Student: An arginine sits amid the aromatic and acidic side chains on one face of our target, a peptidase inhibitor family I36 protein from Nonomuraea. How does a nanobody fit there?

Target: MNLSRSTAVALAAIAMTGPLLSTAGPAAARSASAWNCTSLSGSSDSTSDKGGRDVWAECHKGNEWVRAYFRAYKETLELEDHHGSDPNSVVAYLTVAGVGTARFEGAGLRDRSYDEGKAVSVKVCTSDSSTKVCHTQGGGRT

Starting nanobody: DVQLQESGGGLVQAGGSLRLSCAASGSFLSMTEVGWWRQAPGKEREFVARIFRKDLIQLADSVKGRFTISIDSAENTLALQMNRLKPEDTAVYYCFAYKGTSYWGQGTQVTVSS

In silico complex, binder last:
Amino acid sequence: MNLSRSTAVALAAIAMTGPLLSTAGPAAARSASAWNCTSLSGSSDSTSDKGGRDVWAECHKGNEWVRAYFRAYKETLELEDHHGSDPNSVVAYLTVAGVGTARFEGAGLRDRSYDEGKAVSVKVCTSDSSTKVCHTQGGGRT
Amino acid sequence: DVQLQESGGGLVQAGGSLRLSCAASGSFLSMTEVGWWRQAPGKEREFVARIFRKDLIQLADSVKGRFTISIDSAENTLALQMNRLKPEDTAVYYCFAYKGTSYWGQGTQVTVSS
Repeated sequence: MNLSRSTAVALAAIAMTGPLLSTAGPAAARSASAWNCTSLSGSSDSTSDKGGRDVWAECHKGNEWVRAYFRAYKETLELEDHHGSDPNSVVAYLTVAGVGTARFEGAGLRDRSYDEGKAVSVKVCTSDSSTKVCHTQGGGRT
Repeated sequence: DVQLQESGGGLVQAGGSLRLSCAASGSFLSMTEVGWWRQAPGKEREFVARIFRKDLIQLADSVKGRFTISIDSAENTLALQMNRLKPEDTAVYYCFAYKGTSYWGQGTQVTVSS
């Protein structure tokens, strides 16, 4: 056995003992491009349908955005798709208490007829793909 | 086509105030929404304040109670009054208007020193 091989152990013992730097906080680890679905989503009394309430679910990432907007007046649902970096369509769900949930795909305006005084929520999804982000907003009323 | 131009940015001490103004070549009252967004270095553009449906004011949580948004219809300008400014309010502020199409200004720099 060569004793010079044993001196290689001393090299390993003195080698750089640099700490394992956890970079668990670089700017790249914080997704600056995460969707925000809370700041702009909301509900409000209708100005045109006494007793009704409008509700909208809205998500944005930078200057790209999607919205599903229920208006109590004439009971319309408007879908907006300004997510031009994703070829997949915006998806929305309209839920009316006592009626159920309807699914809509793609930008556009839709009309539906409901009895007055029903609670309404809307859900918007950024696309119909597996990478979608969704948000549900309540507080609407027919 | 609508052109937007911001003014009123600058350097201010923490706790100070600034008023941003945005002039438009078209009527702000004809827009379905108008507002202010901002972008800090290394971050995505983020929402600050808007007037939605002509009657609803929304503010980001981080600026509620400090910022006020308004339209001067006689001058056709959109204003953002910024009070009790903090270093984290440092950003380029963009005027925004929407009616079927989005319109953006070129931005005005706001820098809040501690």

Tutor: That is Arg67, numbering each chain sequentially, and it forms a salt bridge with the nanobody's Glu33. All structures here are computed, and each edit's effect is inferred from a prediction, not measured. Each round edits the parent, the best design so far.

Student: The first edit is Asp55→Asn, in CDR2, where the aspartate only grazes target Thr47.

Tutor: It is predicted to be tolerated, with no real gain, so the parent stays. Asn55 makes no steady contact, and binder Arg53 trades target Ser44 and Asp54 for Glu78. The charge at 55 seems dispensable in this pose.

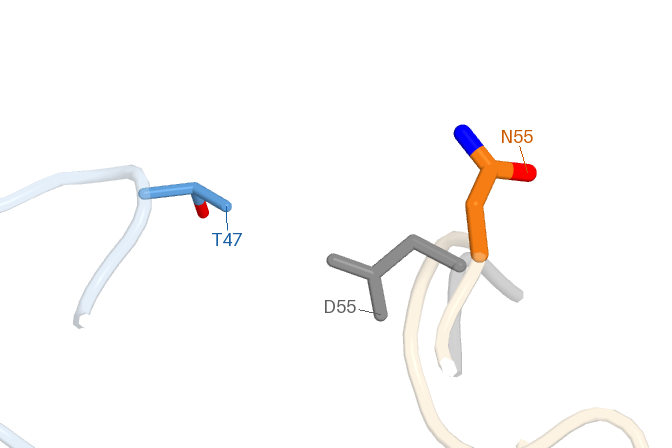
Asp55→Asn near Thr47, with the old side chain gray, the new one orange and target residues blue. The close-ups each come from a single predicted structure, whose polar contacts are dashed; the text goes by what most predictions agree on, which may be fewer bonds.

Student: What about Phe52→Ser/Leu56→Glu/Gln58→Asn? Phe52 rests against target Trp56, Arg67 and Tyr69, Leu56 against Trp56, and Gln58 hydrogen-bonds to the target's Leu40 backbone.

Tutor: Predicted affinity is far lower, and no reliable pose emerges. Stripping hydrophobic cover from Trp56 is a plausible cause, though the shorter amide may contribute.

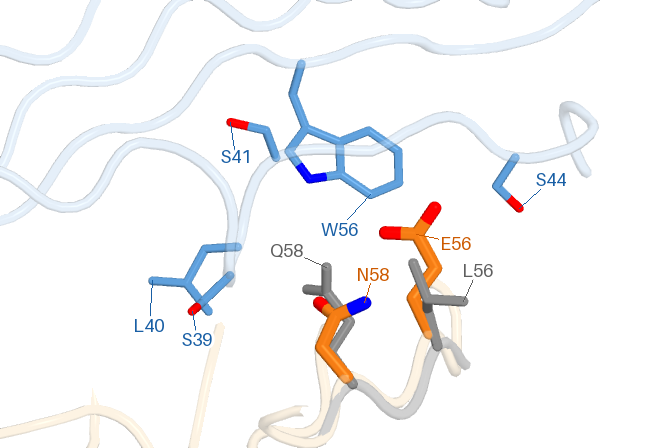
Gln58→Asn and Leu56→Glu overlaid on the parent's pose, near target Leu40, Ser44 and Trp56.

Student: Next is Glu33→Tyr/Gln58→Ile/Gly100→Glu. Glu33 in CDR1 pairs with target Arg67, Gln58 has its backbone bond, and Gly100 in CDR3 has no steady partner.

Tutor: This is a much poorer predicted binder, which cannot be placed with confidence. Tyrosine cannot keep the salt bridge, nor isoleucine the hydrogen bond, and either loss could matter.

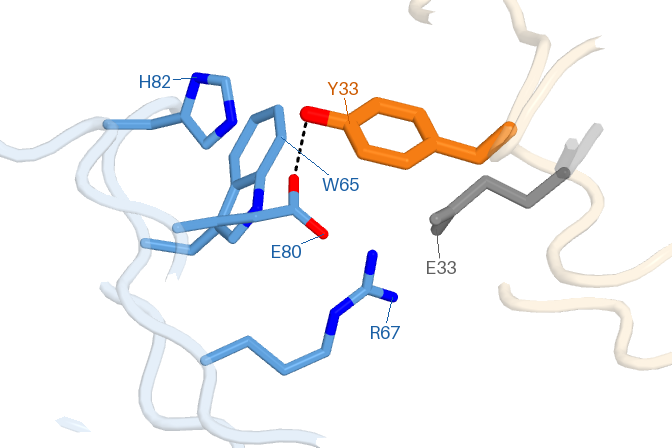
Glu33→Tyr with target Trp65, Arg67, Glu80 and His82.

Student: And Arg50→Trp alone? This CDR2 arginine lies against target Leu40 and forms a salt bridge with Glu58, though it is also near Arg67.

Tutor: The edit is predicted to be severely damaging, leaving the pose uncertain. A bulky, neutral ring probably cannot replace a flexible, positive side chain beside Glu58.

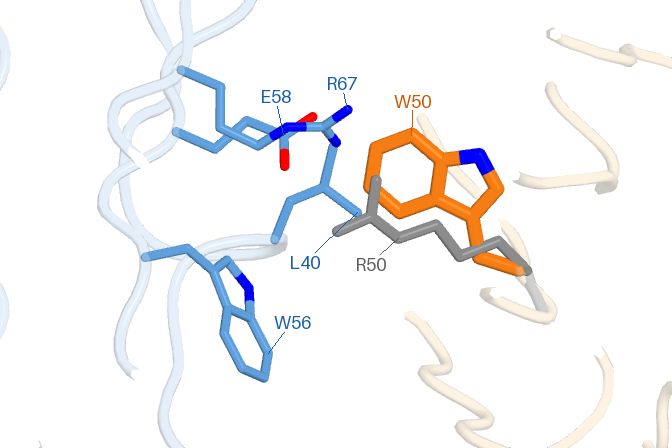
Arg50→Trp overlaid on the parent's pose, with target Leu40, Trp56, Glu58 and Arg67.

Student: Then comes Phe52→Ser/Asp55→Ser/Tyr98→Glu. Phe52 covers the target's Trp56 and Tyr69, and Asp55 brushes Thr47. Tyr98, in CDR3, lies against target Trp65, Glu80 and His82, hydrogen-bonding to the last two.

Tutor: Predicted affinity falls steeply, with no dependable pose. Two aromatic rings go at once, and a glutamate at 98 might repel Glu80.

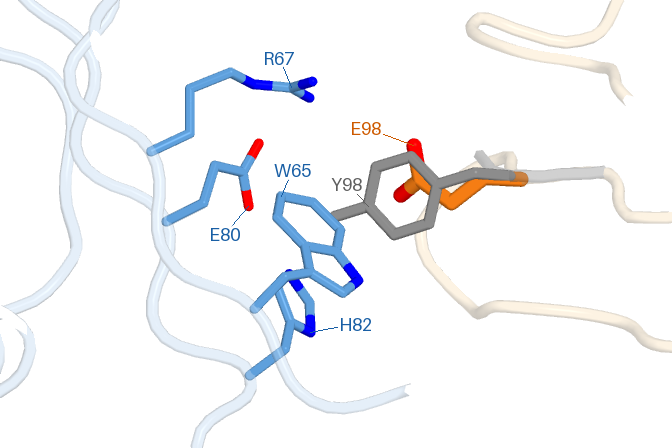
Tyr98→Glu overlaid on the parent's pose, with target Trp65, Arg67, Glu80 and His82.

Student: How does Leu56→Val fare, where the leucine touches target Trp56?

Tutor: It is predicted to be advantageous and becomes the parent. Valine keeps that contact, while binder Phe47 gains target Ser39 and Arg53 leaves Tyr69. The shorter side chain may seat better, but the contacts do not clearly explain the gain.

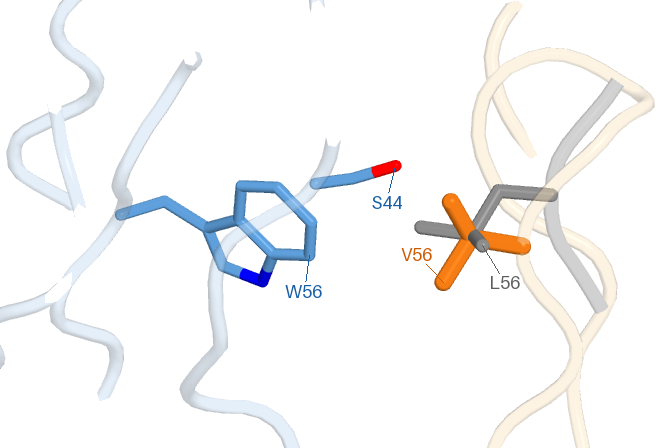
Leu56→Val beside target Ser44 and Trp56.

Student: Now Glu33→Ser/Arg53→His/Tyr98→Ala. Glu33 pairs with target Arg67, Arg53 bonds to Ser44, Asp54 and the Asp45 backbone, and Tyr98 spans Trp65, Glu80 and His82.

Tutor: The result is a far poorer predicted binder. In a shifted pose, His53 meets Tyr69, but Ser33 hardly reaches Arg67 and Ala98 only skims Trp65. The smaller side chains probably give up too much contact.

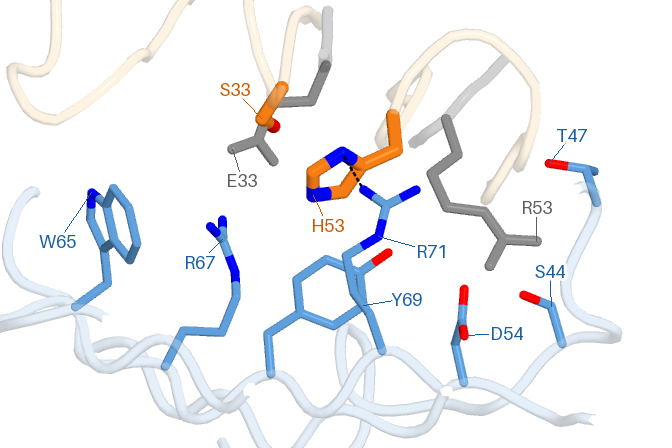
Arg53→His and Glu33→Ser, with target residues including Asp54, Arg67 and Tyr69.

Student: What of Phe52→Leu/Asp55→Gly/Tyr98→Asp? Phe52 sits on target Trp56, Arg67 and Tyr69, Asp55 skims Ser44 and Thr47, and Tyr98 still lies across Trp65, Glu80 and His82.

Tutor: Together they are predicted to be very damaging, and no trustworthy pose results. An acid near Glu80 is again a suspect, but the three effects cannot be separated.

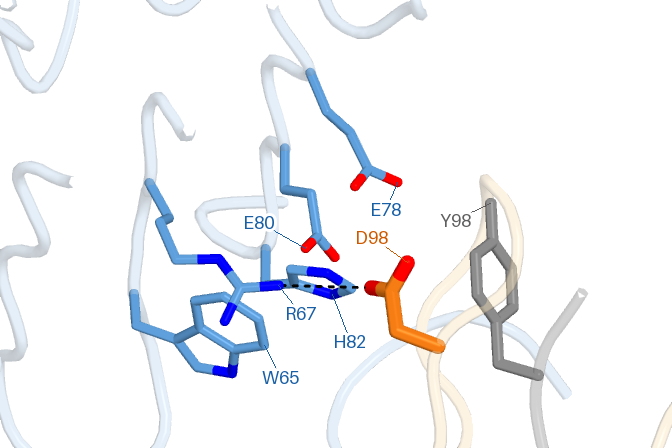
Tyr98→Asp with target Trp65, Arg67, Glu78, Glu80 and His82.

Student: Consider Phe52→Trp/Arg53→Leu/Asp55→Ser. Phe52 and Asp55 have those same neighbours, and Arg53 holds target Ser44, Asp45 and Asp54.

Tutor: Predicted affinity is lower. The pose moves, with Trp52 keeping the phenylalanine's partners, Leu53 touching Trp56 and Tyr69, and Ser55 finding no steady contact. The added hydrophobic contact may not repay the lost polar bonds.

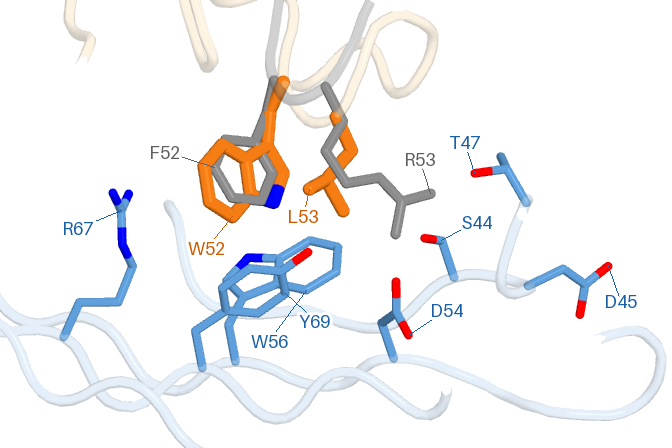
Arg53→Leu and Phe52→Trp, with target residues including Asp54, Trp56 and Tyr69.

Student: And Arg50→Leu/Val56→Leu/Tyr98→Leu? Arg50 bonds to target Glu58 and the Leu40 backbone, Val56 touches Trp56, and Tyr98 covers Trp65, Glu80 and His82.

Tutor: That makes a much poorer predicted binder, without a settled pose. It undoes the valine gain and removes the Glu58 salt bridge, so it says little about leucine at 98.

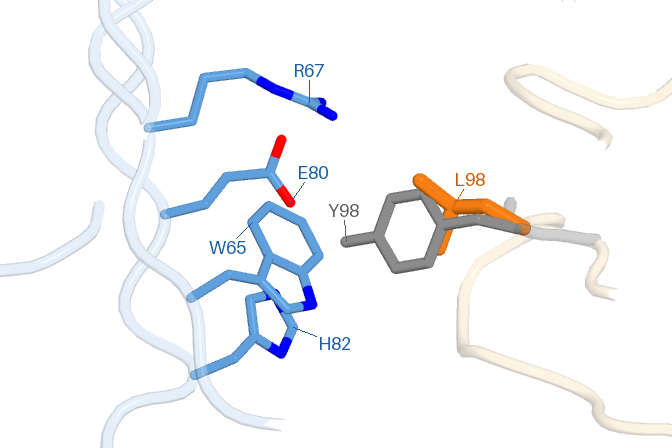
Tyr98→Leu overlaid on the parent's pose, with target Trp65, Arg67, Glu80 and His82.

Student: Next, Thr32→Asn/Phe52→Leu/Arg53→Tyr. Thr32, in CDR1, has no steady contact. Phe52 meets target Trp56, Arg67 and Tyr69, and Arg53 bonds to Ser44, Asp45 and Asp54.

Tutor: Predicted affinity is higher, and this becomes the parent. The pose shifts so that Asn32 and Tyr53 both hydrogen-bond to target Glu78. Tyr53 also lies against Tyr69 and Arg71, Leu52 retains Trp56 and Tyr69, and binder Asp55 now bonds to Thr47. This network seems to outweigh lost framework contacts with target Ser39, His60 and Gly62, though no single edit can take the credit.

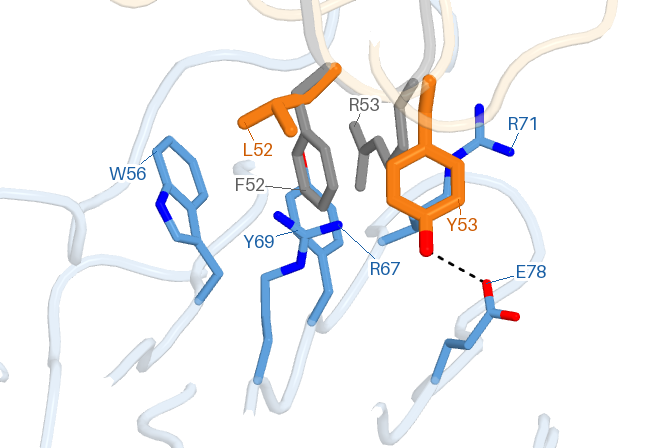
Arg53→Tyr and Phe52→Leu, the old binder overlaid on the new pose, near target Trp56, Tyr69, Arg71 and Glu78.

Student: What happens with Val56→Thr/Tyr98→Arg/Gly100→Pro? Val56 now nestles against target Ser44, Asp54 and Trp56, Tyr98 keeps its usual partners, and Gly100 grazes His82.

Tutor: The set is predicted to be strongly damaging. The nanobody docks differently, with Arg98 pairing with target Glu58 near Arg67, Pro100 meeting Trp65 and His82, and Thr56 just brushing Thr47. These new contacts apparently cannot replace the old ones.

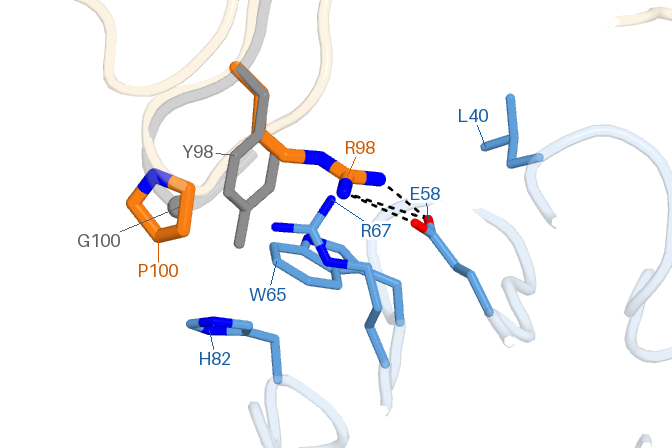
Tyr98→Arg and Gly100→Pro, the old binder overlaid on the new pose, near target Glu58, Trp65, Arg67 and His82.

Student: And Asp55→Glu/Thr101→Lys/Ser102→Ala? Asp55 hydrogen-bonds along the target's Ser46, Thr47 and Ser48, near Asp54. The two CDR3 residues have no steady contacts.

Tutor: Predicted affinity is about the same, so the parent stays. Glu55 still bonds to Thr47 and Ser48, Lys101 stays free, and Ala102 skims His82. Binder Asn32 gains Glu80 as Tyr98 loses its hydrogen bonds, changes that may offset each other.

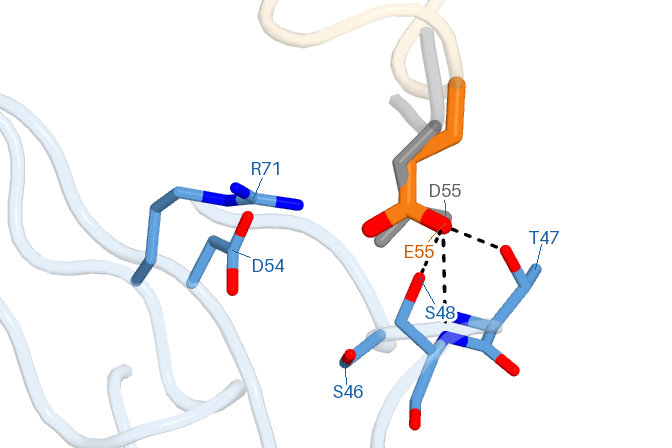
Asp55→Glu beside target Ser46, Thr47, Ser48 and Asp54.

Student: Then Asn32→Tyr/Tyr53→Arg/Val56→Leu. Asn32 and Tyr53 share target Glu78, Tyr53 also meets Tyr69 and Arg71, and Val56 touches Ser44, Asp54 and Trp56.

Tutor: This is a far poorer predicted binder. With the pose displaced, Tyr32 only grazes Arg71, Arg53 only grazes Thr47, and Leu56 keeps just Trp56. Binder Tyr98 picks up Glu78, but dismantling the network around Glu78 and Tyr69 probably costs more.

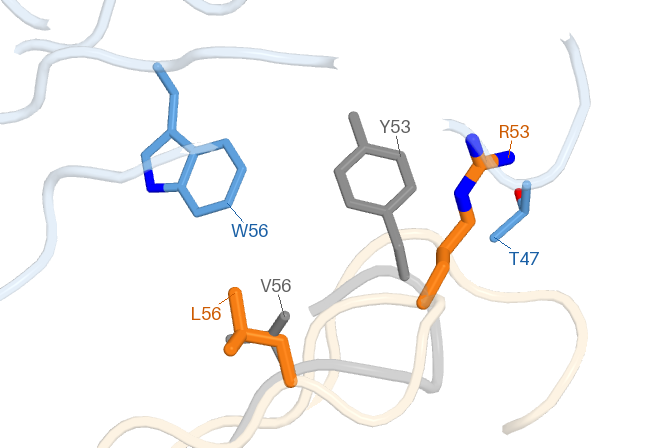
Tyr53→Arg and Val56→Leu, the old binder overlaid on the new pose, with target Thr47 and Trp56.

Student: How about Ser30→Arg/Lys54→Ala/Tyr98→Met? Ser30 and Lys54 have no steady contacts, while Tyr98 lies on target Trp65 and hydrogen-bonds to Glu80 and His82.

Tutor: The combination is predicted to be advantageous and is carried forward. Met98 touches all three without those hydrogen bonds, and binder Asn32 adds a bond to Glu80. Filling this space may matter more than bonding from it, although Arg30 and Ala54, still without steady contacts, could help indirectly.

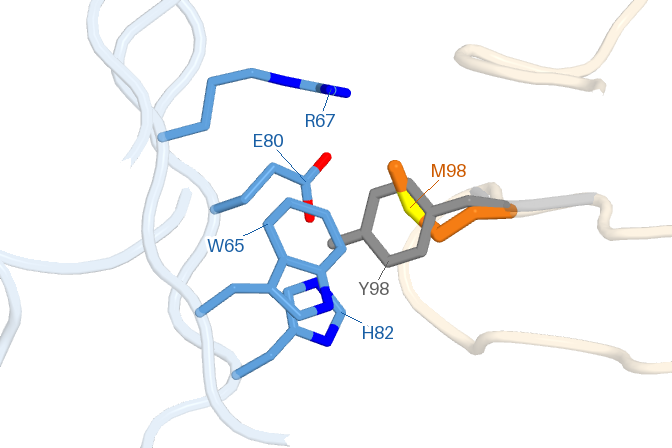
Tyr98→Met, the old binder overlaid on the new pose, with target Trp65, Arg67, Glu80 and His82.

Student: And Glu33→Asp/Arg50→Ser/Tyr53→Leu? Glu33 pairs with target Arg67, Arg50 with Glu58 and the Leu40 backbone, and Tyr53 meets Tyr69, Arg71 and Glu78.

Tutor: Predicted affinity drops sharply, no pose is convincing, and the parent stays. Serine cannot form the salt bridge, leucine cannot bond to Glu78, and aspartate may fall short of Arg67.

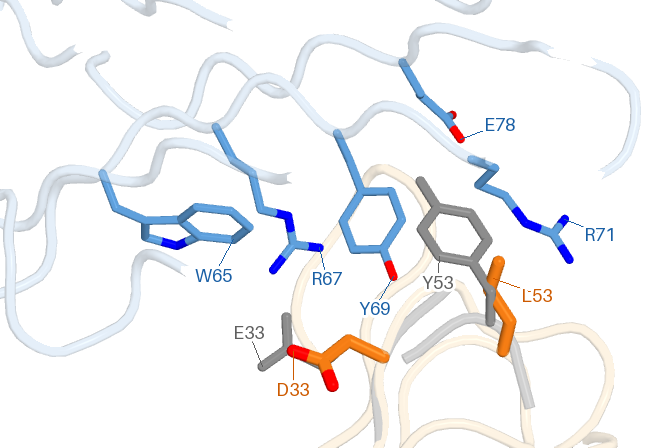
Tyr53→Leu and Glu33→Asp overlaid on the parent's pose, near target Arg67, Tyr69, Arg71 and Glu78.

Student: Which design is best overall?

Tutor: The one carrying Ser30→Arg/Thr32→Asn/Phe52→Leu/Arg53→Tyr/Lys54→Ala/Leu56→Val/Tyr98→Met. It is a far better predicted binder than the start, with a confidently modelled interface.

Final nanobody: DVQLQESGGGLVQAGGSLRLSCAASGSFLRMNEVGWWRQAPGKEREFVARILYADVIQLADSVKGRFTISIDSAENTLALQMNRLKPEDTAVYYCFAMKGTSYWGQGTQVTVSS

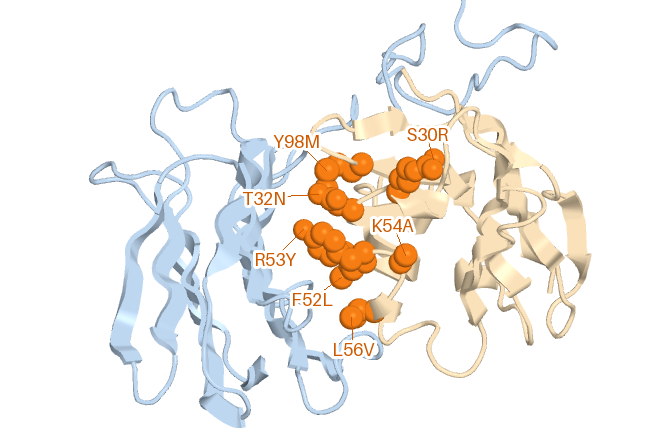
The final complex, target pale blue and binder pale orange, with side chains that differ from the start as orange spheres.

Student: So what does this target want from a binder?

Tutor: The predictions favor complementary charges at the centre, with binder Arg50 facing target Glu58 and binder Glu33 facing target Arg67. Every variant replacing either fares much worse, though only Arg50 is changed alone.

Around them, they favor hydrophobic contact: leucine at 52 on the target's Trp56 and Tyr69, a compact valine at 56 on Trp56, and methionine or tyrosine at 98 across Trp65, Glu80 and His82. Framework Trp37 and Phe47 cover target Leu40, whose backbone bonds to binder Gln58.

At the edges they favor hydrogen bonds, from Asn32 and Tyr53 to target Glu78, and from either acid at 55 to Thr47 and Ser48. On the evidence of combined edits, they disfavor small polar residues at 52, polar ones at 56, and tiny or charged ones at 98.